Designing a minibinder for an AsnC/Lrp family regulator

The target is a bacterial transcription regulator AsnC/Lrp ligand binding domain-containing protein.

Target sequence: MSAKAFVMVKVEPAATRKVVEQLKKLSGAVVYEVLGPYDIVLDIEADTQKDLTAVLRNSVRTQVGVTVSVTCICF

Starting binder sequence: GKVRLTFEEDGVRLEVEVEVKSEKLRKLLAKNAKEILKGFEPFPKVAKRIFEEGGGKVDFKKDPKALRELVKAAEKGQEVLEKVLEEAKNQ

Structure prediction before any mutation:
Amino acid sequence: MSAKAFVMVKVEPAATRKVVEQLKKLSGAVVYEVLGPYDIVLDIEADTQKDLTAVLRNSVRTQVGVTVSVTCICF
Amino acid sequence: GKVRLTFEEDGVRLEVEVEVKSEKLRKLLAKNAKEILKGFEPFPKVAKRIFEEGGGKVDFKKDPKALRELVKAAEKGQEVLEKVLEEAKNQ
């Protein structure tokens, strides 16, 4: 059964373009640029909860310039 | 460093993660954690509804109103968080 997360991301203004570019490279993620209070919404799907957790920890939360992320993981 | 606040119930897990540069902010986030998470309560509820209504498939390009609703559901929690962030600057 596939795993799903929605992520609200707030980014330092100077880093926004780079963060968007890097997140668009993620397989299984769709990137939406939005008007505040967040800069980015991610719709992430992965084959397993383990894979989803790895994407969040290794690829989303490690982006330089991210100041706040708000994640909902649906089971 | 980072601070992560979490809540899990009814098939959803909420995680709020904040980049923290001062011990003052870290303490204020811990002190206000329940209020912050309560403010975010609509977000996982709306997220779960959108996920379930889409049968596990969501396409915000075809349903931009759902995207706006999802963002709006997080606004109260973010407002509470921003007040805590502002308090850390003033003290």
């Amino acid at each position: 059964m596939s795993a799903k997360a929605f992520v609200m991301v707030k980014v330092e203004p100077a880093a926004t373009r780079k963060v968007v570019e890097q997140l668009k490279k993620l397989s299984g993620a769709v990137v939406y640029e939005v008007l505040g209070p967040y800069d980015i919404v991610l719709d992430i799907e992965a084959d397993t909860q383990k894979d989803l957790t790895a994407v969040l920890r290794n690829s989303v939360r490690t982006q330089v310039g991210v100041t706040v992320s708000v994640t909902c993981i649906c089971f | 460093g980072k601070v992560r606040l979490t809540f899990e119930e009814d098939g959803v897990r909420l995680e709020v993660e904040v980049e923290v540069k001062s011990e003052k902010l870290r303490k204020l986030l811990a002190k206000n954690a329940k209020e912050i998470l309560k403010g975010f309560e609509p977000f996982p509820k709306v997220a779960k509804r959108i996920f379930e209504e889409g049968g596990g498939k969501v396409d915000f390009k075809k349903d931009p109103k759902a995207l706006r609703e999802l963002v709006k559901a997080a606004e109260k929690g973010q407002e509470v968080l921003e007040k805590v962030l502002e308090e850390a600057k003033n003290q």

All structures and binding outcomes here are a computer model's predictions, not measurements.

1. In the starting binder, R4 lies near the target's R57 and R61, V12 rests on target C72 and C74, P44 grazes C72, and A74 meets target Y38. What does R4T/V12F/P44A/A74G do? It is predicted to stabilize the complex and becomes the running best. Binder F12 and A44 both contact C72, while T4 and G74 contribute little directly. Removing a positive charge near two arginines may relieve repulsion, though no mutation is tested alone.

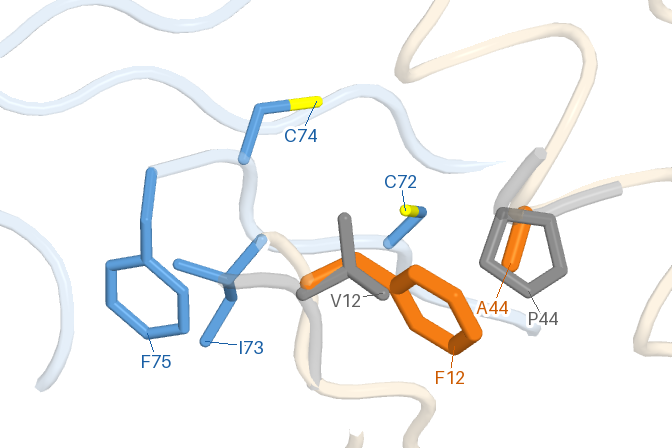
V12F and P44A beside target C72 to F75, with old side chains gray, new ones orange and target residues blue. Here and below, any dashes link polar atoms that lie close in one sampled model; the text goes by what most predictions agree on, which may be fewer bonds.

2. Binder L14 and I50 only brush the target, V16 sits on target V70, and A47 lies against target F6 and C72. How does L14F/V16H/A47N/I50T fare? The modelled interaction gets much weaker. All four new residues touch the target, but N47 loses F6. Placing three polar side chains against a largely nonpolar surface is a likely cost.

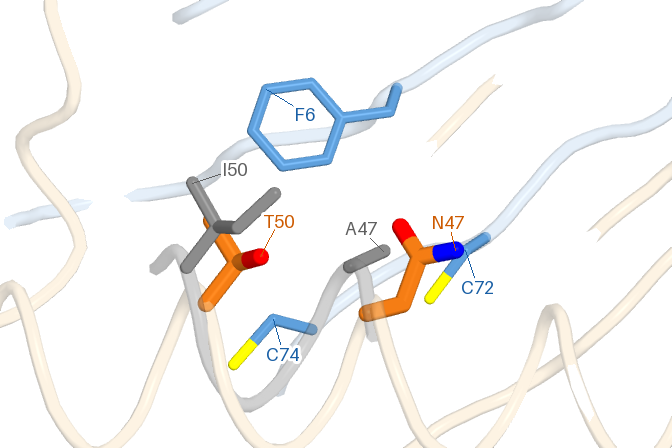
A47N and I50T with target F6, C72 and C74.

3. Binder F12 touches target C72, and E19 lies against target T67, bonded backbone to backbone. Does F12Y/E19L matter? Predicted binding is about the same, so the running best stays. Both new residues keep these contacts, probably because tyrosine preserves the ring and backbone hydrogen bonds need no particular side chain.

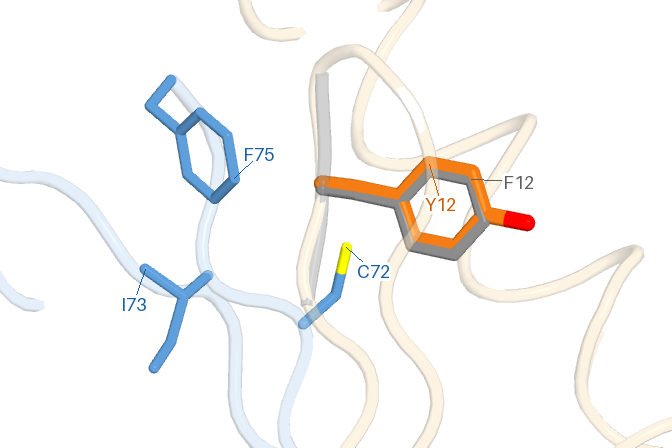
F12Y with target C72, I73 and F75.

4. What follows from L14A/F40H, where binder L14 skims target V70 and T71, and F40 covers target M8, Y38 and V70? This candidate is far less likely to bind, by the model. H40 keeps V70 and hydrogen-bonds to Y38 but leaves M8, and A14 hardly reaches the target. The new bond may be poor compensation for lost hydrophobic bulk.

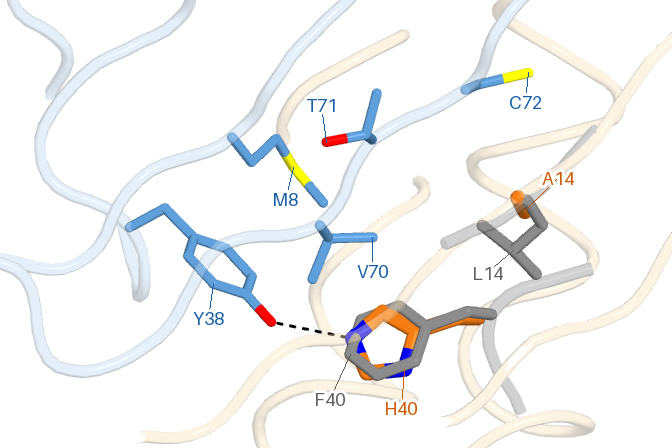
F40H and L14A with target M8, Y38 and V70 to C72.

5. Binder E15 forms a salt bridge with target R61, and F43 nestles among target F6, M8, V70 and C72. What comes of E15T/F43M? The pair is predicted to destabilize the complex. T15 keeps a backbone bond to target T71 but has no salt bridge, and M43 misses F6. Losing either the charge or the ring could be responsible.

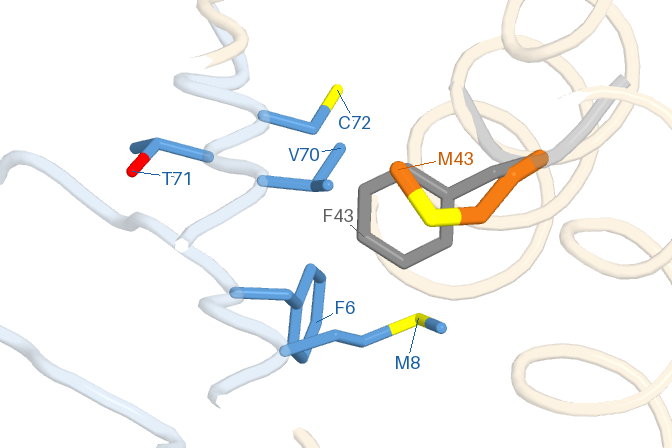
F43M with target F6, M8 and V70 to C72.

6. Binder G11 and E19 make backbone bonds to target F75 and T67, L14 is marginal to the interface, and L67 contacts target Y32, V34 and V41. How does G11L/L14Q/E19H/L67S compare? Modelled binding is much weaker. H19 adds hydrogen bonds to the backbone of target R61 and V66, but S67 nearly vacates its patch. Trading two leucines for polar residues plausibly outweighs the added bonds.

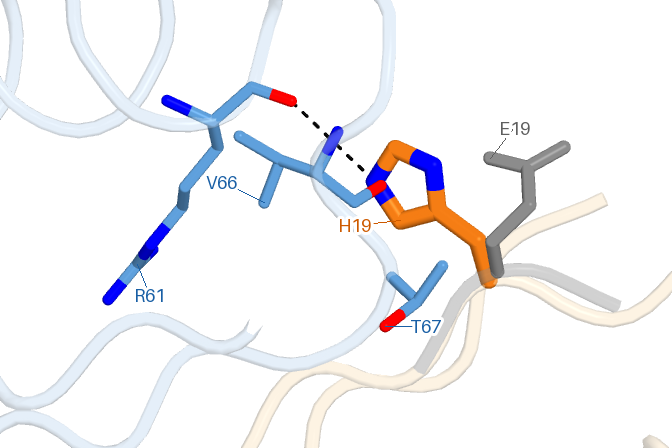
E19H with target R61, V66 and T67.

7. Binder E17 leans on target R61 and pairs with the backbone of target S69, while E82 has no lasting target contact in the running best. What happens when E17D/E82D shortens both? The modelled interaction gets stronger, and this becomes the running best. D17 keeps the same partners and D82 has none. Elsewhere, small contacts both form and break, leaving no clear explanation for the gain.

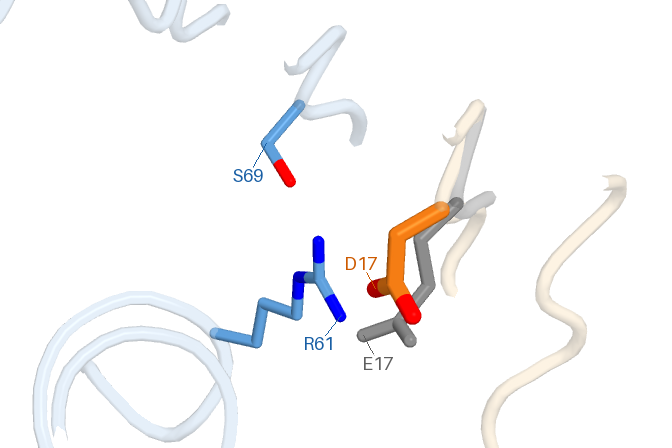
E17D with target R61 and S69.

8. Binder K2 and E15 engage target R61, A47 faces target F6 and C72, and K57 grazes target E45. What is the effect of K2Y/E15Q/A47W/K57H? It is predicted to destabilize the complex greatly. W47 spreads to target K4, A5 and C74, while Q15 loses the salt bridge and binder R13 slips off target I73 and F75. Despite its extra contacts, tryptophan may crowd a site suited to alanine.

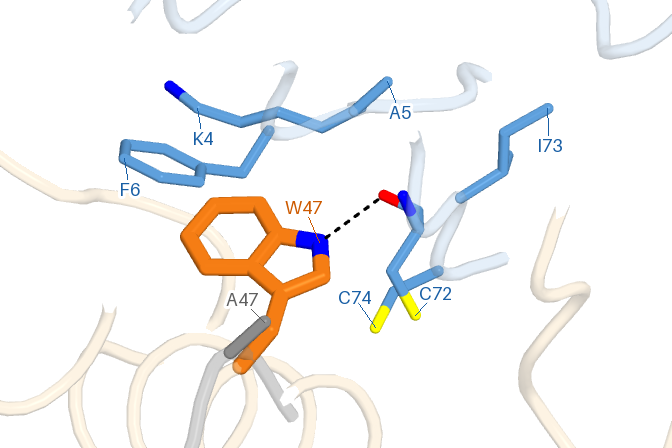
A47W with target K4 to F6 and C72 to C74.

9. Binder V16 meets target V70, E19 pairs with target T67, F60 lies on target F6 and Y32, and G74 skims target M8 and Y38. Where does V16T/E19Y/F60M/G74L lead? By the model, binding is far less likely. Y19 and L74 add contacts, but T16 largely loses V70, and M60 lacks the backbone hydrogen bond that F60 makes to Y32. Those losses, or crowding by L74, may account for it.

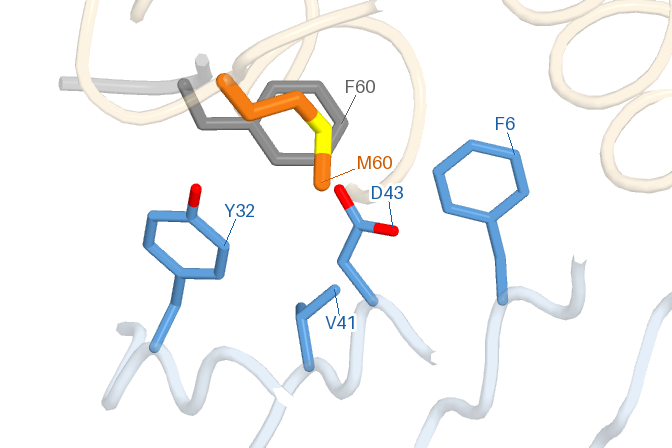
F60M with target F6, Y32, V41 and D43.

10. Binder L14 brushes target V70, F40 rests on it, A47 meets target F6 and C72, and F51 covers target K4, C74 and F75. What does L14Y/F40V/A47L/F51W do? The modelled interaction weakens sharply. Y14, L47 and W51 all touch the target, but V40 does not, and binder F43 loses target T71 and C72. Redistributing bulk probably spoils the fit of the binder's first helix.

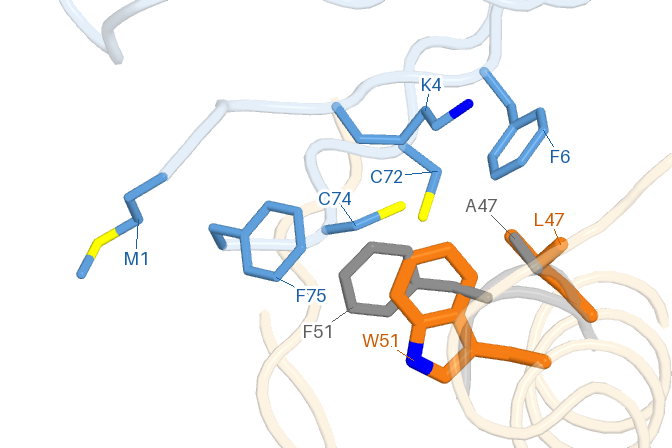
F51W and A47L with target K4, F6, C72, C74 and F75.

11. Binder K2 bonds to the backbone of target R61, T4 grazes that arginine, G11 pairs with target F75, and F51 contacts target K4, C74 and F75. How does K2A/T4E/G11M/F51N fare? Predicted stability is essentially unchanged, and the mutations are not kept. A2 loses its bond, E4 forms salt bridges with target R57 and R61, and N51 touches target F6 and C74. Gains and losses may cancel.

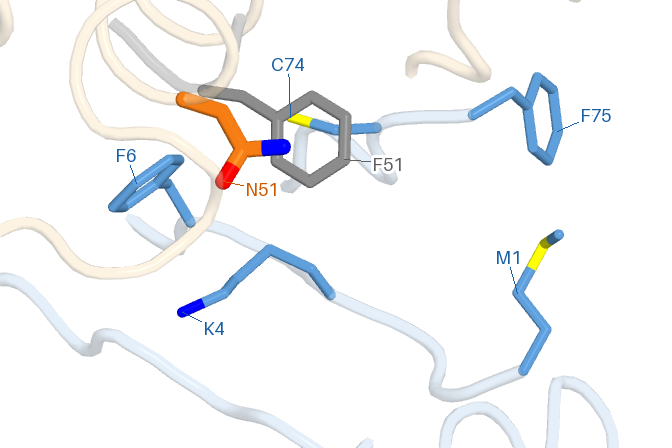
F51N with target K4, F6, C74 and F75.

12. Binder E15 and D17 both contact target R61, the former through a salt bridge. What if E15A/D17Y replaces these acids? The modelled interaction gets weaker. Strand pairing survives and Y17 bonds to the backbone of R61, but the salt bridge goes, as does binder K2's hydrogen bond. As in candidates 5 and 8, R61 seems to favor an acid at binder position 15.

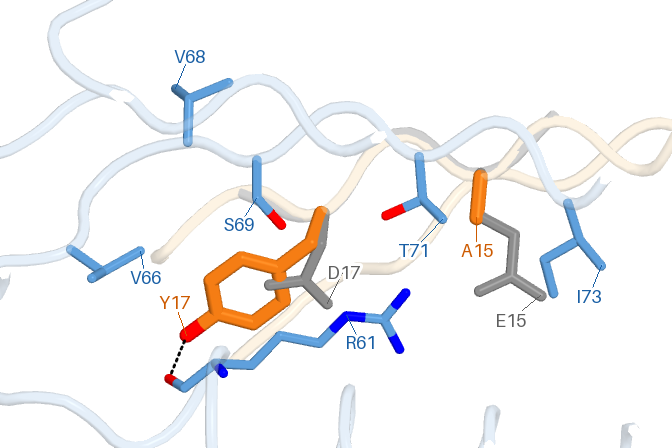
D17Y and E15A with target R61, S69 and T71.

13. Binder K61 only just reaches target Y32, and K76 has no regular partner on the target. Does K61R/K76R change anything? Modelled binding holds level, and the running best stands. Neither arginine gains a contact, as might be expected of swaps that preserve charge outside the main interface.

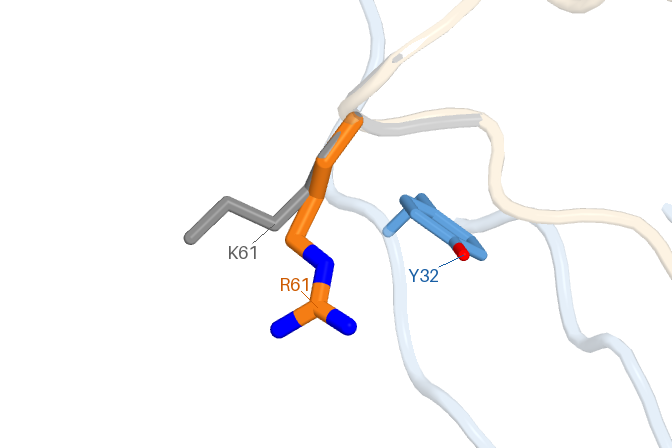
K61R with target Y32.

14. Binder L14 lightly touches target V70 and T71, as K48 does target C74 and F75. What results from L14F/K48R? The candidate is less likely to bind, by the model. F14 reaches target C72 and R48 makes no lasting contact, while binder A47 loses target F6 and binder F51 loses target F75. The larger ring may displace its neighbors.

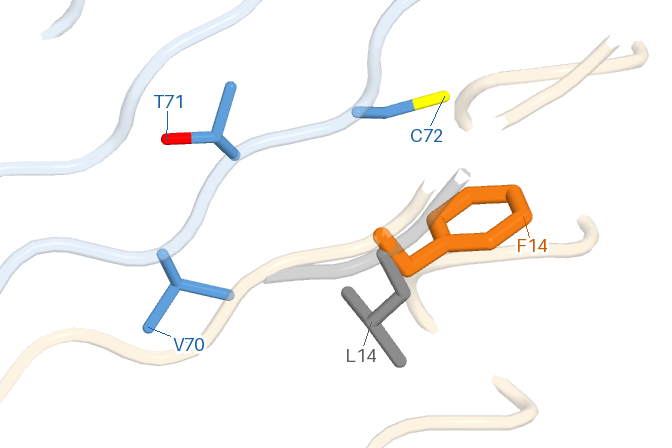
L14F with target V70, T71 and C72.

15. Binder E41 is clear of the target, F51 covers target K4, C74 and F75, D59 skims target Y32, and Q78 meets target P37 and Y38. How does E41L/F51R/D59N/Q78E compare? It is about as likely to bind, by the model, and is not carried forward. R51 forms a salt bridge with target D43, and E78 with target K10. The cost of pulling these charges from water may offset their attraction.

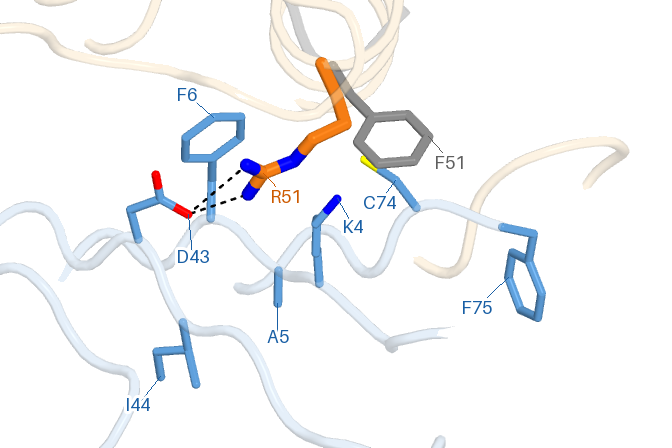
F51R with target K4, F6, D43 and C74.

16. Binder V18, in the second strand, grazes target T67, and binder V71 sits on target V34. What does V18P/V71D do? It is predicted to destabilize the complex severely. The binder shifts: D71 bonds to the backbone of target G36 and Y38, backbone bonds to target I73 and F75 vanish, and the binder's first strand pairs with target T67 and S69. Proline, lacking a backbone NH, may disrupt the second strand, though the new charge could also contribute.

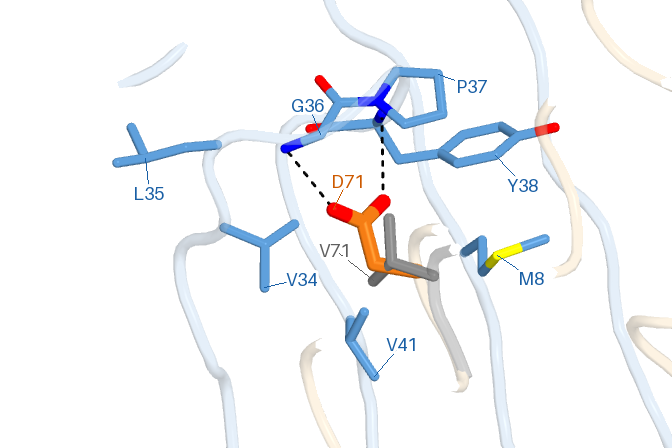
V71D with target V34, G36, P37 and Y38.

17. Binder F60 contacts target F6 and Y32, and Q78 contacts target P37 and Y38, each hydrogen-bonding to its tyrosine. What comes of F60I/Q78M? The modelled interaction weakens. Both replacements keep those neighbors and M78 adds target K10, but both hydrogen bonds disappear, suggesting that nonpolar contact alone does not replace them.

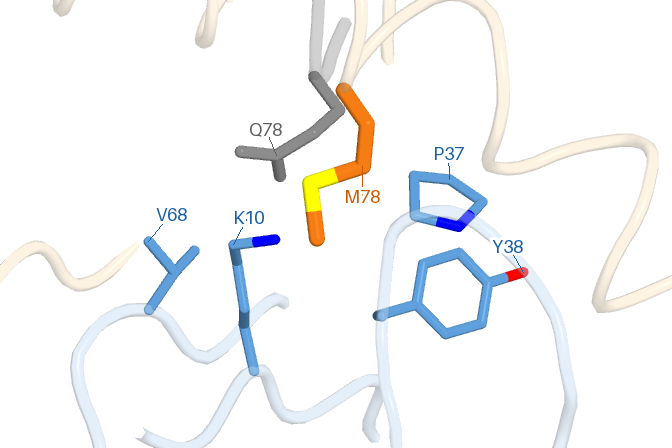
Q78M with target K10, P37, Y38 and V68.

The best design overall is candidate 7, which carries R4T/V12F/E17D/P44A/A74G/E82D. It is predicted to bind better than the starting binder, and its interface is modelled with confidence.

Final binder sequence: GKVTLTFEEDGFRLEVDVEVKSEKLRKLLAKNAKEILKGFEPFAKVAKRIFEEGGGKVDFKKDPKALRELVKAGEKGQEVLDKVLEEAKNQ

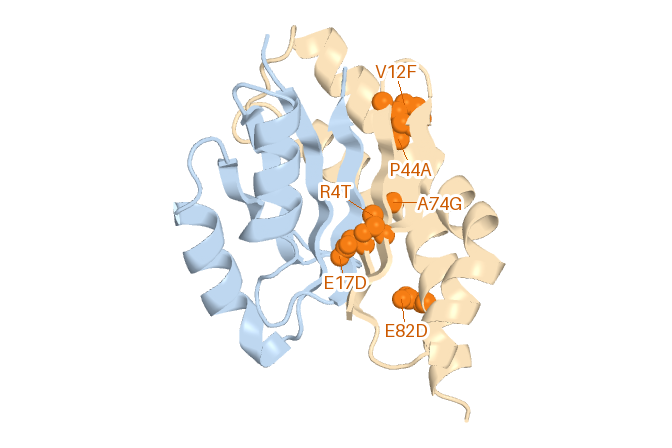
The final complex, with the target pale blue, the binder pale orange and side chains that differ from the start as orange spheres.

The predictions favor a binder that extends the target's sheet, with binder positions 11, 13, 15, 17 and 19 bonding to the backbone of target F75, I73, T71, S69 and T67. Near target R61, they favor glutamate at binder position 15, aspartate at 17 and no positive charge at 4. The target's nonpolar face around F6, M8, V70 and C72 suits aromatic rings at binder positions 12, 40, 43 and 60, valine at 16 and a small alanine at 47. Hydrophobic binder L67 and V71 cover target V34, while binder F60's backbone and Q78 hydrogen-bond to target Y32 and Y38. Binder positions 19, 51, 61 and 76 appear more forgiving.

Because the mutations come in groups, these preferences are inferences. On that basis, the predictions argue against proline in the pairing strand, polar residues at binder positions 16, 40, 67 and 71, anything larger at 47, and replacing binder L14, which hardly touches the target but may support the fold.